# Side-chain changes in a minibinder against a bacterial immunoglobulin

The starting design was a 66-residue minibinder set against a bacterial protein annotated as an immunoglobulin, possibly a single domain of it.

Target sequence: MKLSRYEQETIVNYNAGEQTAILYTRDKAIMRKLDTLVADFPDKYKQTGQDEVSKTYSLPKSYVSYRKPRAVSTEQRERARQMMIAKNKAKGD

Starting design: SPEYEPGRLDLRLEPYPYEDDDNGNSIYYATAYVYDQGDVDEYSAVSTTTPAGNVTIRMRRIRRRR

In silico complex, binder last:
């Protein structure tokens, strides 16, 4: 039995009044990415904390972006819709 | 992929609409993508924005369930 869900959790927090976002992660893959970014771009990325299972970083909040979904084919959209319908039914709609 | 840029973490959220709660917070389920050197990691995410403009994105790596 593993606690992999906690090890994969990542939380990003920012607000309108500040230009930096805080990223907390227990996901070692994200830690590797951020540690490289801190080393290579220290003017943008900083580690701000850690404990036995997590690290916390700061980064510009503008690097967090909402993007339009990629265009998907009609077949892909229909398949996703059918999976969503089946998932809702299984959850006792 | 043209989305990769050195020195930029591109956290892309493709939200599915959710609803506002009784306090005016906007809540979205989304897929978050993290790009690194041509690799793309995919996450399940929930994004919450308060009326004051505080944003919290909670994300976890996508896993199969038994």

All structures and binding outcomes here were predicted, not measured.

Binder strand 1 paired with the target backbone at S65 and R67, while strand 4 ran along target T10 to A16. Between these edges, strands 2 and 3 met the target helix at I30 and K33, and the loop before strand 1 reached target Y45, S62 and Y63. Each candidate was made from, and compared with, the best design so far, called the incumbent.

## L11I

Predicted binding improved after L11I, and this candidate became the incumbent. Isoleucine kept leucine's packing on target V64 and backbone pairing with S65, and added a backbone hydrogen bond to Y63. Its β-branched side chain may have steadied the strand. Binder P6 and L9 gained packing on target F41 and L37, and binder E5 formed a salt bridge with target K44.

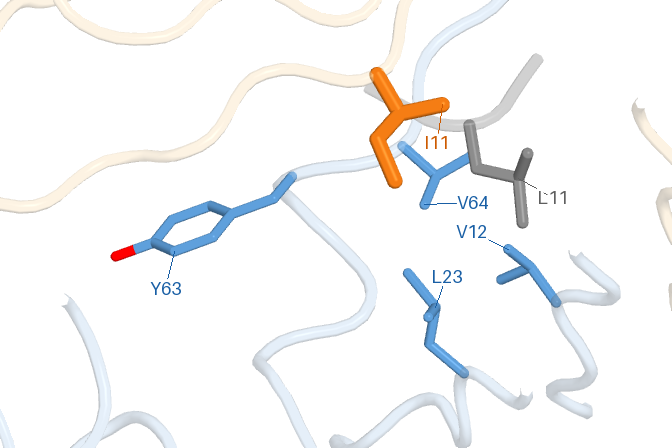
L11I with target V12, L23, Y63 and V64, showing the old side chain in gray, the new in orange and target residues in blue. Here and below, any dashes link polar atoms that lie close in one sampled model; the description keeps to bonds found in a majority of the models.

## N54L/T56Q

With N54L/T56Q, the complex was predicted to form about as readily, and the incumbent stayed. Leucine rested against target N15, which asparagine had only grazed. Glutamine preserved threonine's hydrogen bond to target N13 and added packing on I11 and N13, with no evident benefit.

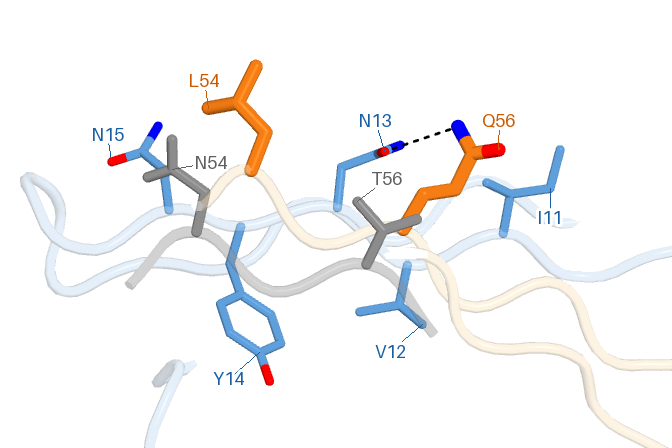
N54L/T56Q along target I11 to N15.

## R58W

R58W left predicted affinity essentially as it was and was not kept. Tryptophan replaced the salt bridge to target E9 with a hydrogen bond and packing, while still lying against I11. The two arrangements appeared to be of similar value.

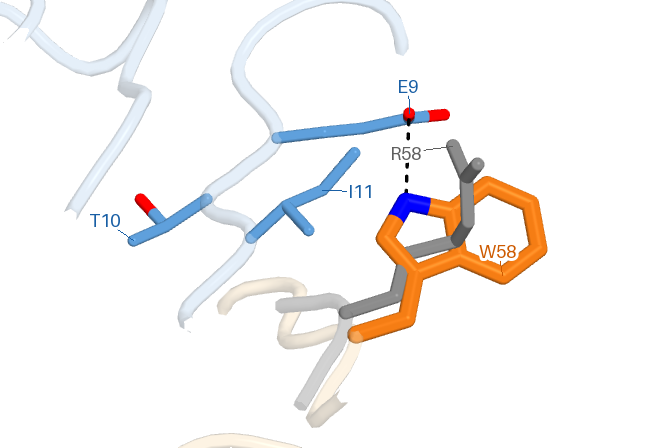
R58W beside target E9, T10 and I11.

## L13N

Introducing L13N impaired modelled binding, and the change was dropped. Asparagine still lay against target Y66 and hydrogen-bonded to it, but leucine's backbone pairing with target S65 and R67 disappeared and the pose shifted. Asparagine is a poor strand former, which may have loosened this edge.

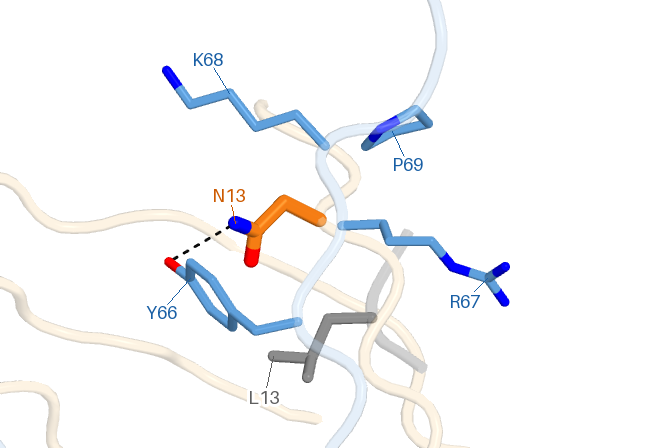
L13N near target Y66 to P69, with the old binder laid onto the new pose.

## I57F

On this prediction, I57F made binding weaker, so isoleucine stayed. Phenylalanine retained the backbone pairing and packing with target V12 and also reached V64, while binder P17 lost contact with target A80. The ring may have been too bulky to sit comfortably between the target strands.

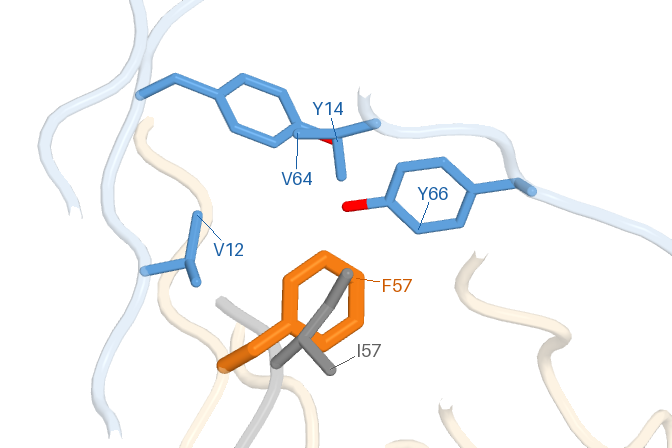
I57F among target V12, Y14, V64 and Y66.

## D10W/I57Y

Predicted binding fell sharply after D10W/I57Y, and the pair was discarded. Tryptophan packed against target S65, which aspartate had hardly reached. Tyrosine kept the target V12 contacts, extended to V64 and hydrogen-bonded to Y14. However, binder E5, P6 and I11 lost interactions with target K44, F41 and Y63, respectively. Crowding at position 57 would agree with I57F, though the contribution of D10W could not be separated.

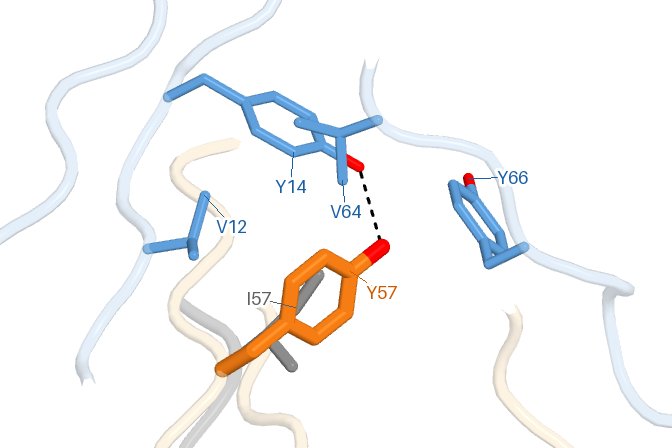
I57Y among target V12, Y14, V64 and Y66.

## V55I/R60Y

With V55I/R60Y, the modelled complex formed less readily, and neither change was kept. Isoleucine met target Y14 just as valine had. Tyrosine exchanged arginine's salt bridge to target E9 for a hydrogen bond and added packing on Y6. Binder E5 also let go of target K44 and Y63. Either change could have been responsible.

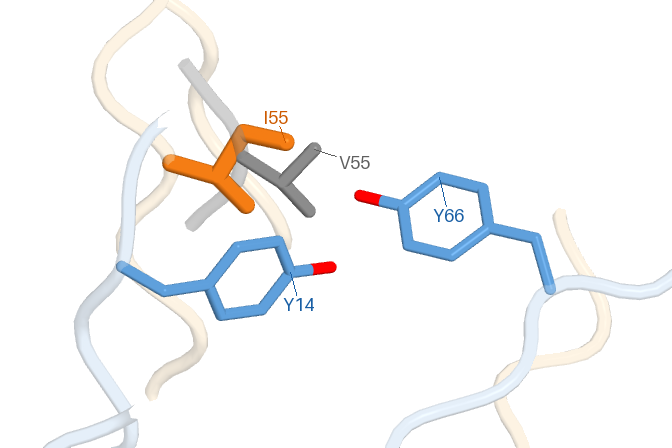
V55I beside target Y14 and Y66.

## R8I/M59Y

R8I/M59Y greatly weakened predicted affinity and was rejected. Arginine had packed on target Y63 and hydrogen-bonded to the S62 backbone, while methionine had paired with and rested on target T10. The candidate could not be placed reliably, so its contacts were unknown and the damage could not be traced to either site.

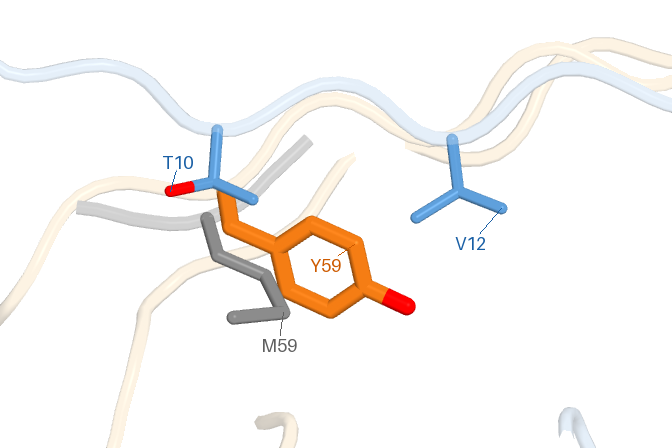
M59Y near target T10 and V12.

## N54T

Introducing N54T had no clear effect on computed binding, and the incumbent stood. Threonine, like asparagine, only brushed target Y14 and N15, suggesting that this side chain contributed little.

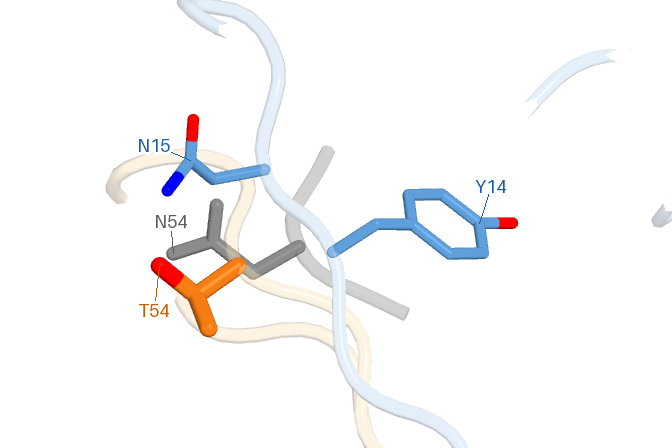
N54T near target Y14 and N15.

## P6M

P6M was predicted to make binding weaker and was set aside. Proline had sat against target F41, whereas methionine scarcely reached it. Binder E5 lost its bonds to target K44 and Y63, and binder G7 its bond to target Y45. Proline's rigidity probably helped to position the loop.

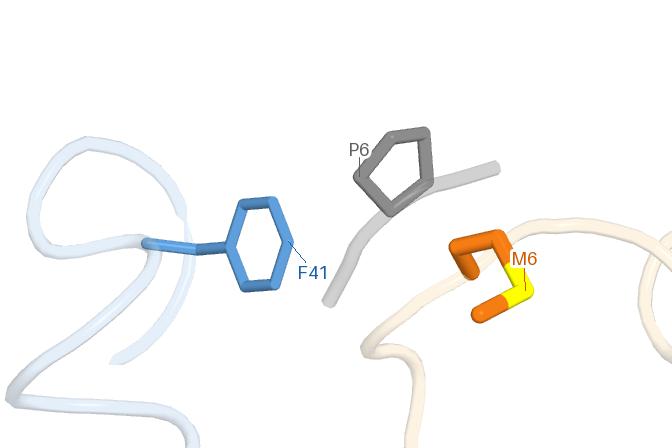
P6M beside target F41.

## E5T/V34A

Expected binding was reduced after E5T/V34A, and the pair was dropped. Threonine lost glutamate's salt bridge to target K44 and its contacts with Y63. Alanine grazed target K33, where valine had made no lasting contact. Binder P6, G7 and L9 also lost interactions, suggesting a loosened loop, although neither change was tested alone.

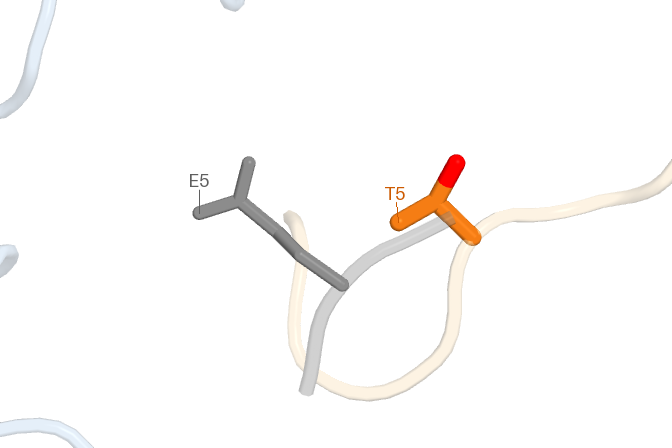
E5T with the old binder laid onto the new pose and no target residue close enough to draw.

## L9V/E19Q

With L9V/E19Q, the complex was predicted to form far less readily, and the incumbent remained. Valine paired with the target S65 backbone but gave up leucine's packing on L37 and Y45 and its backbone bond to Y45. Binder E5 and P6 lost contacts too. Position 19 had no stable target contact in either form, making the shorter side chain at position 9 the likelier cause.

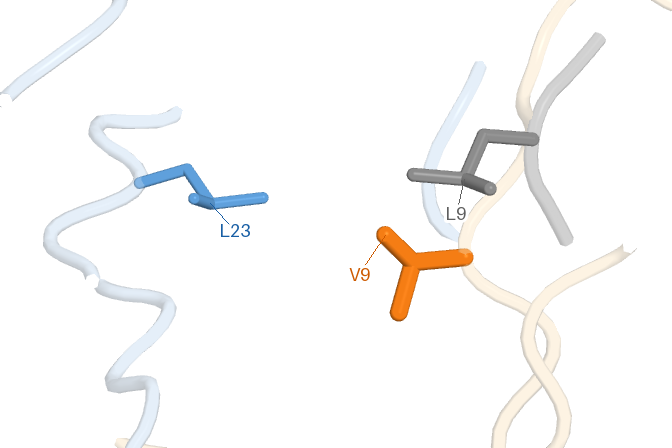
L9V near target L23, with the old binder laid onto the new pose.

## I62M

I62M left computed affinity about the same and was not adopted. Neither side chain engaged the target consistently from this loop beyond strand 4.

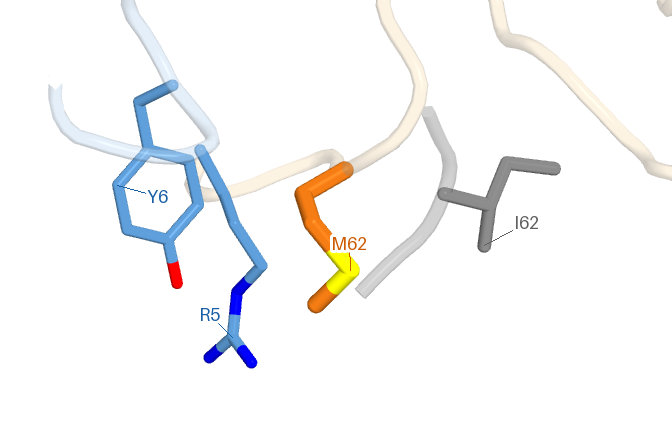
I62M near target R5 and Y6, with the old binder laid onto the new pose.

## D36Y/V55T

Introducing D36Y/V55T improved predicted binding, and both changes entered the incumbent. Tyrosine extended aspartate's packing on target K33 to L37, plausibly covering more nonpolar helix surface. Threonine, β-branched like valine, kept the target Y14 contacts and added a backbone hydrogen bond with N13. Binder G53 paired with target A16, while binder E5 lost its bonds to target K44 and Y63. The gain could not be assigned to either change alone.

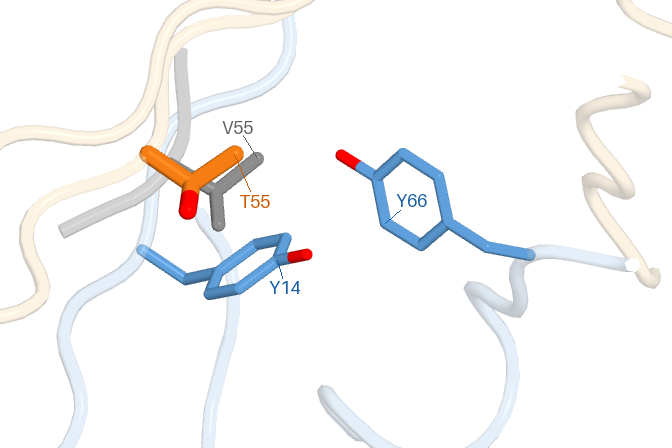
V55T beside target Y14 and Y66.

## R8N

On this prediction, R8N made binding weaker, so arginine stayed. The shorter asparagine lost the packing on target Y63 and only skimmed L37 and Y45. Binder G7 also lost its hydrogen bond to target Y45, suggesting that arginine's reach helped seat the loop.

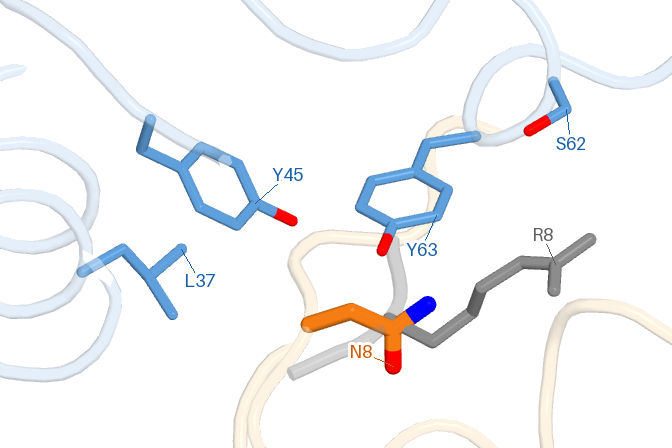
R8N among target L37, Y45, S62 and Y63.

## D22E

Modelled binding was essentially unchanged after D22E, which was not retained. Neither acidic residue held a target contact, and a salt bridge gained between binder R58 and target E9 brought no clear advantage.

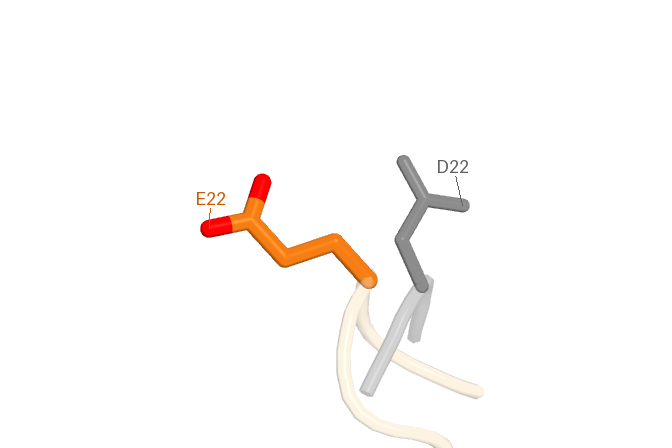
D22E, with no target residue close enough to draw.

## L9K/I57L

With L9K/I57L, the complex was expected to form far less readily, and the pair was rejected. No reliable pose emerged. Binder L9 had nestled against target K33, L34 and L37, and binder I57 against target V12. A positive charge in that largely nonpolar patch, beside another lysine, was a plausible cause, but losing β-branching at position 57 may also have mattered.

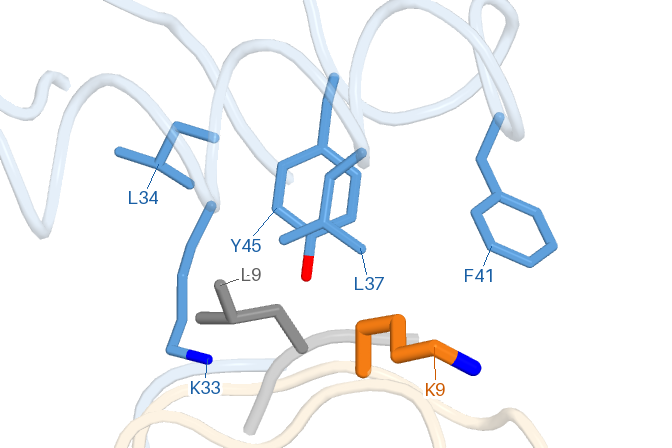
L9K among target K33, L34, L37, F41 and Y45.

## D10L

D10L left predicted affinity roughly as it was, and the incumbent stood. Leucine leaned on target Y63, which aspartate had only grazed, and binder R58 and M59 gained contacts along target E9 to I11. These additions made no appreciable difference.

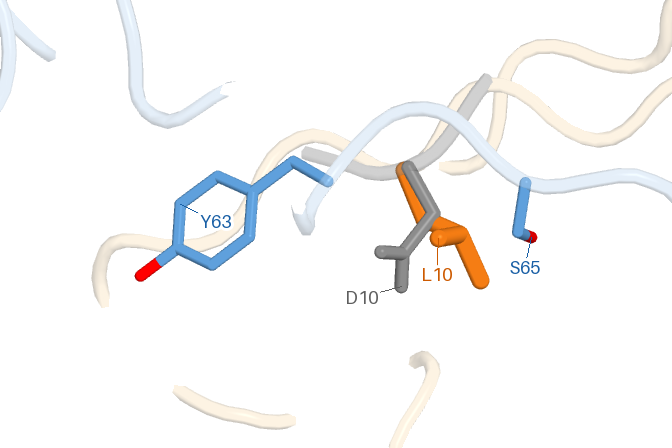
D10L near target Y63 and S65, with the old binder laid onto the new pose.

## P17S

Introducing P17S improved computed binding, and the candidate became the incumbent. Neither residue held a steady target contact, so direct interactions did not explain the gain. Removing proline may have relaxed strand 1. Elsewhere, binder T56 gained packing on target N13, and binder R58 engaged target E9 and I11.

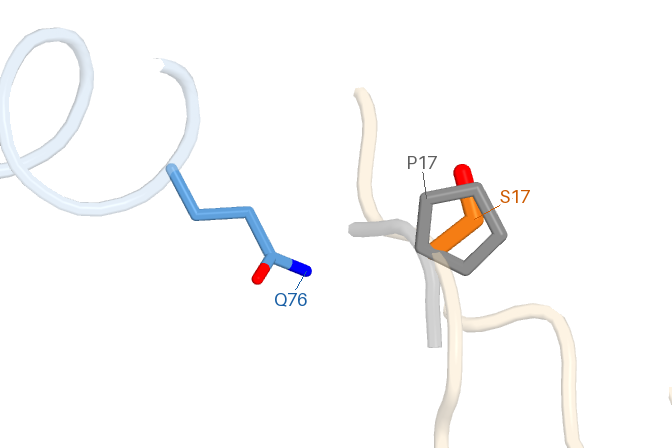
P17S near target Q76, with the old binder laid onto the new pose.

## L11I/P17S/D36Y/V55T

The best design overall carried L11I/P17S/D36Y/V55T. Its predicted binding was far better than that of the start, and its interface was modelled with confidence.

Final design: SPEYEPGRLDIRLEPYSYEDDDNGNSIYYATAYVYYQGDVDEYSAVSTTTPAGNTTIRMRRIRRRR

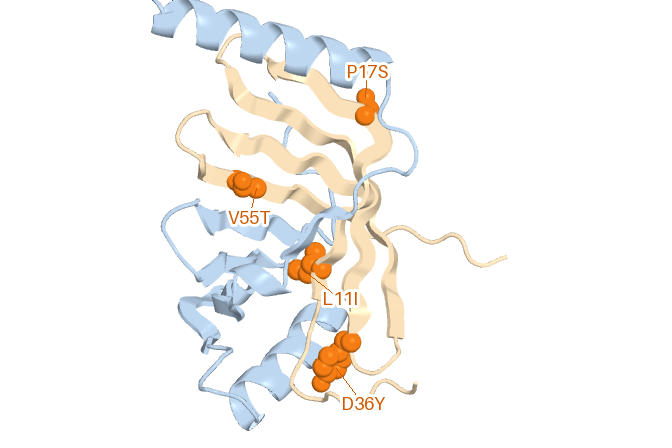
The final complex, with the target pale blue, the binder pale orange and the side chains of L11I/P17S/D36Y/V55T as orange spheres.

The predictions favored a binder that paired with both target strand edges. On strand 1, this meant hydrophobic strand formers, I11 and L13, against target V64 and Y66. On strand 4, binder T55, I57 and M59 paired with target Y14, V12 and T10, with isoleucine preferred over an aromatic ring at position 57.

In the binder loop, they favored rigid P6 on target F41, long R8 on target Y63 and nonpolar L9 against target L34 and L37. Binder Y36 over the target helix was favored together with T55, as was serine over proline at position 17. Binder E14, D41, R58 and R61 supplied salt bridges to target R67, K33, E9 and D27, although the one from R58 was replaceable.

The predictions argued against asparagine at binder positions 8 and 13, methionine at 6, extra bulk at 57 and, from paired changes only, a shorter or charged residue at 9. Added packing at positions 10, 54, 56 and 58 brought no predicted gain.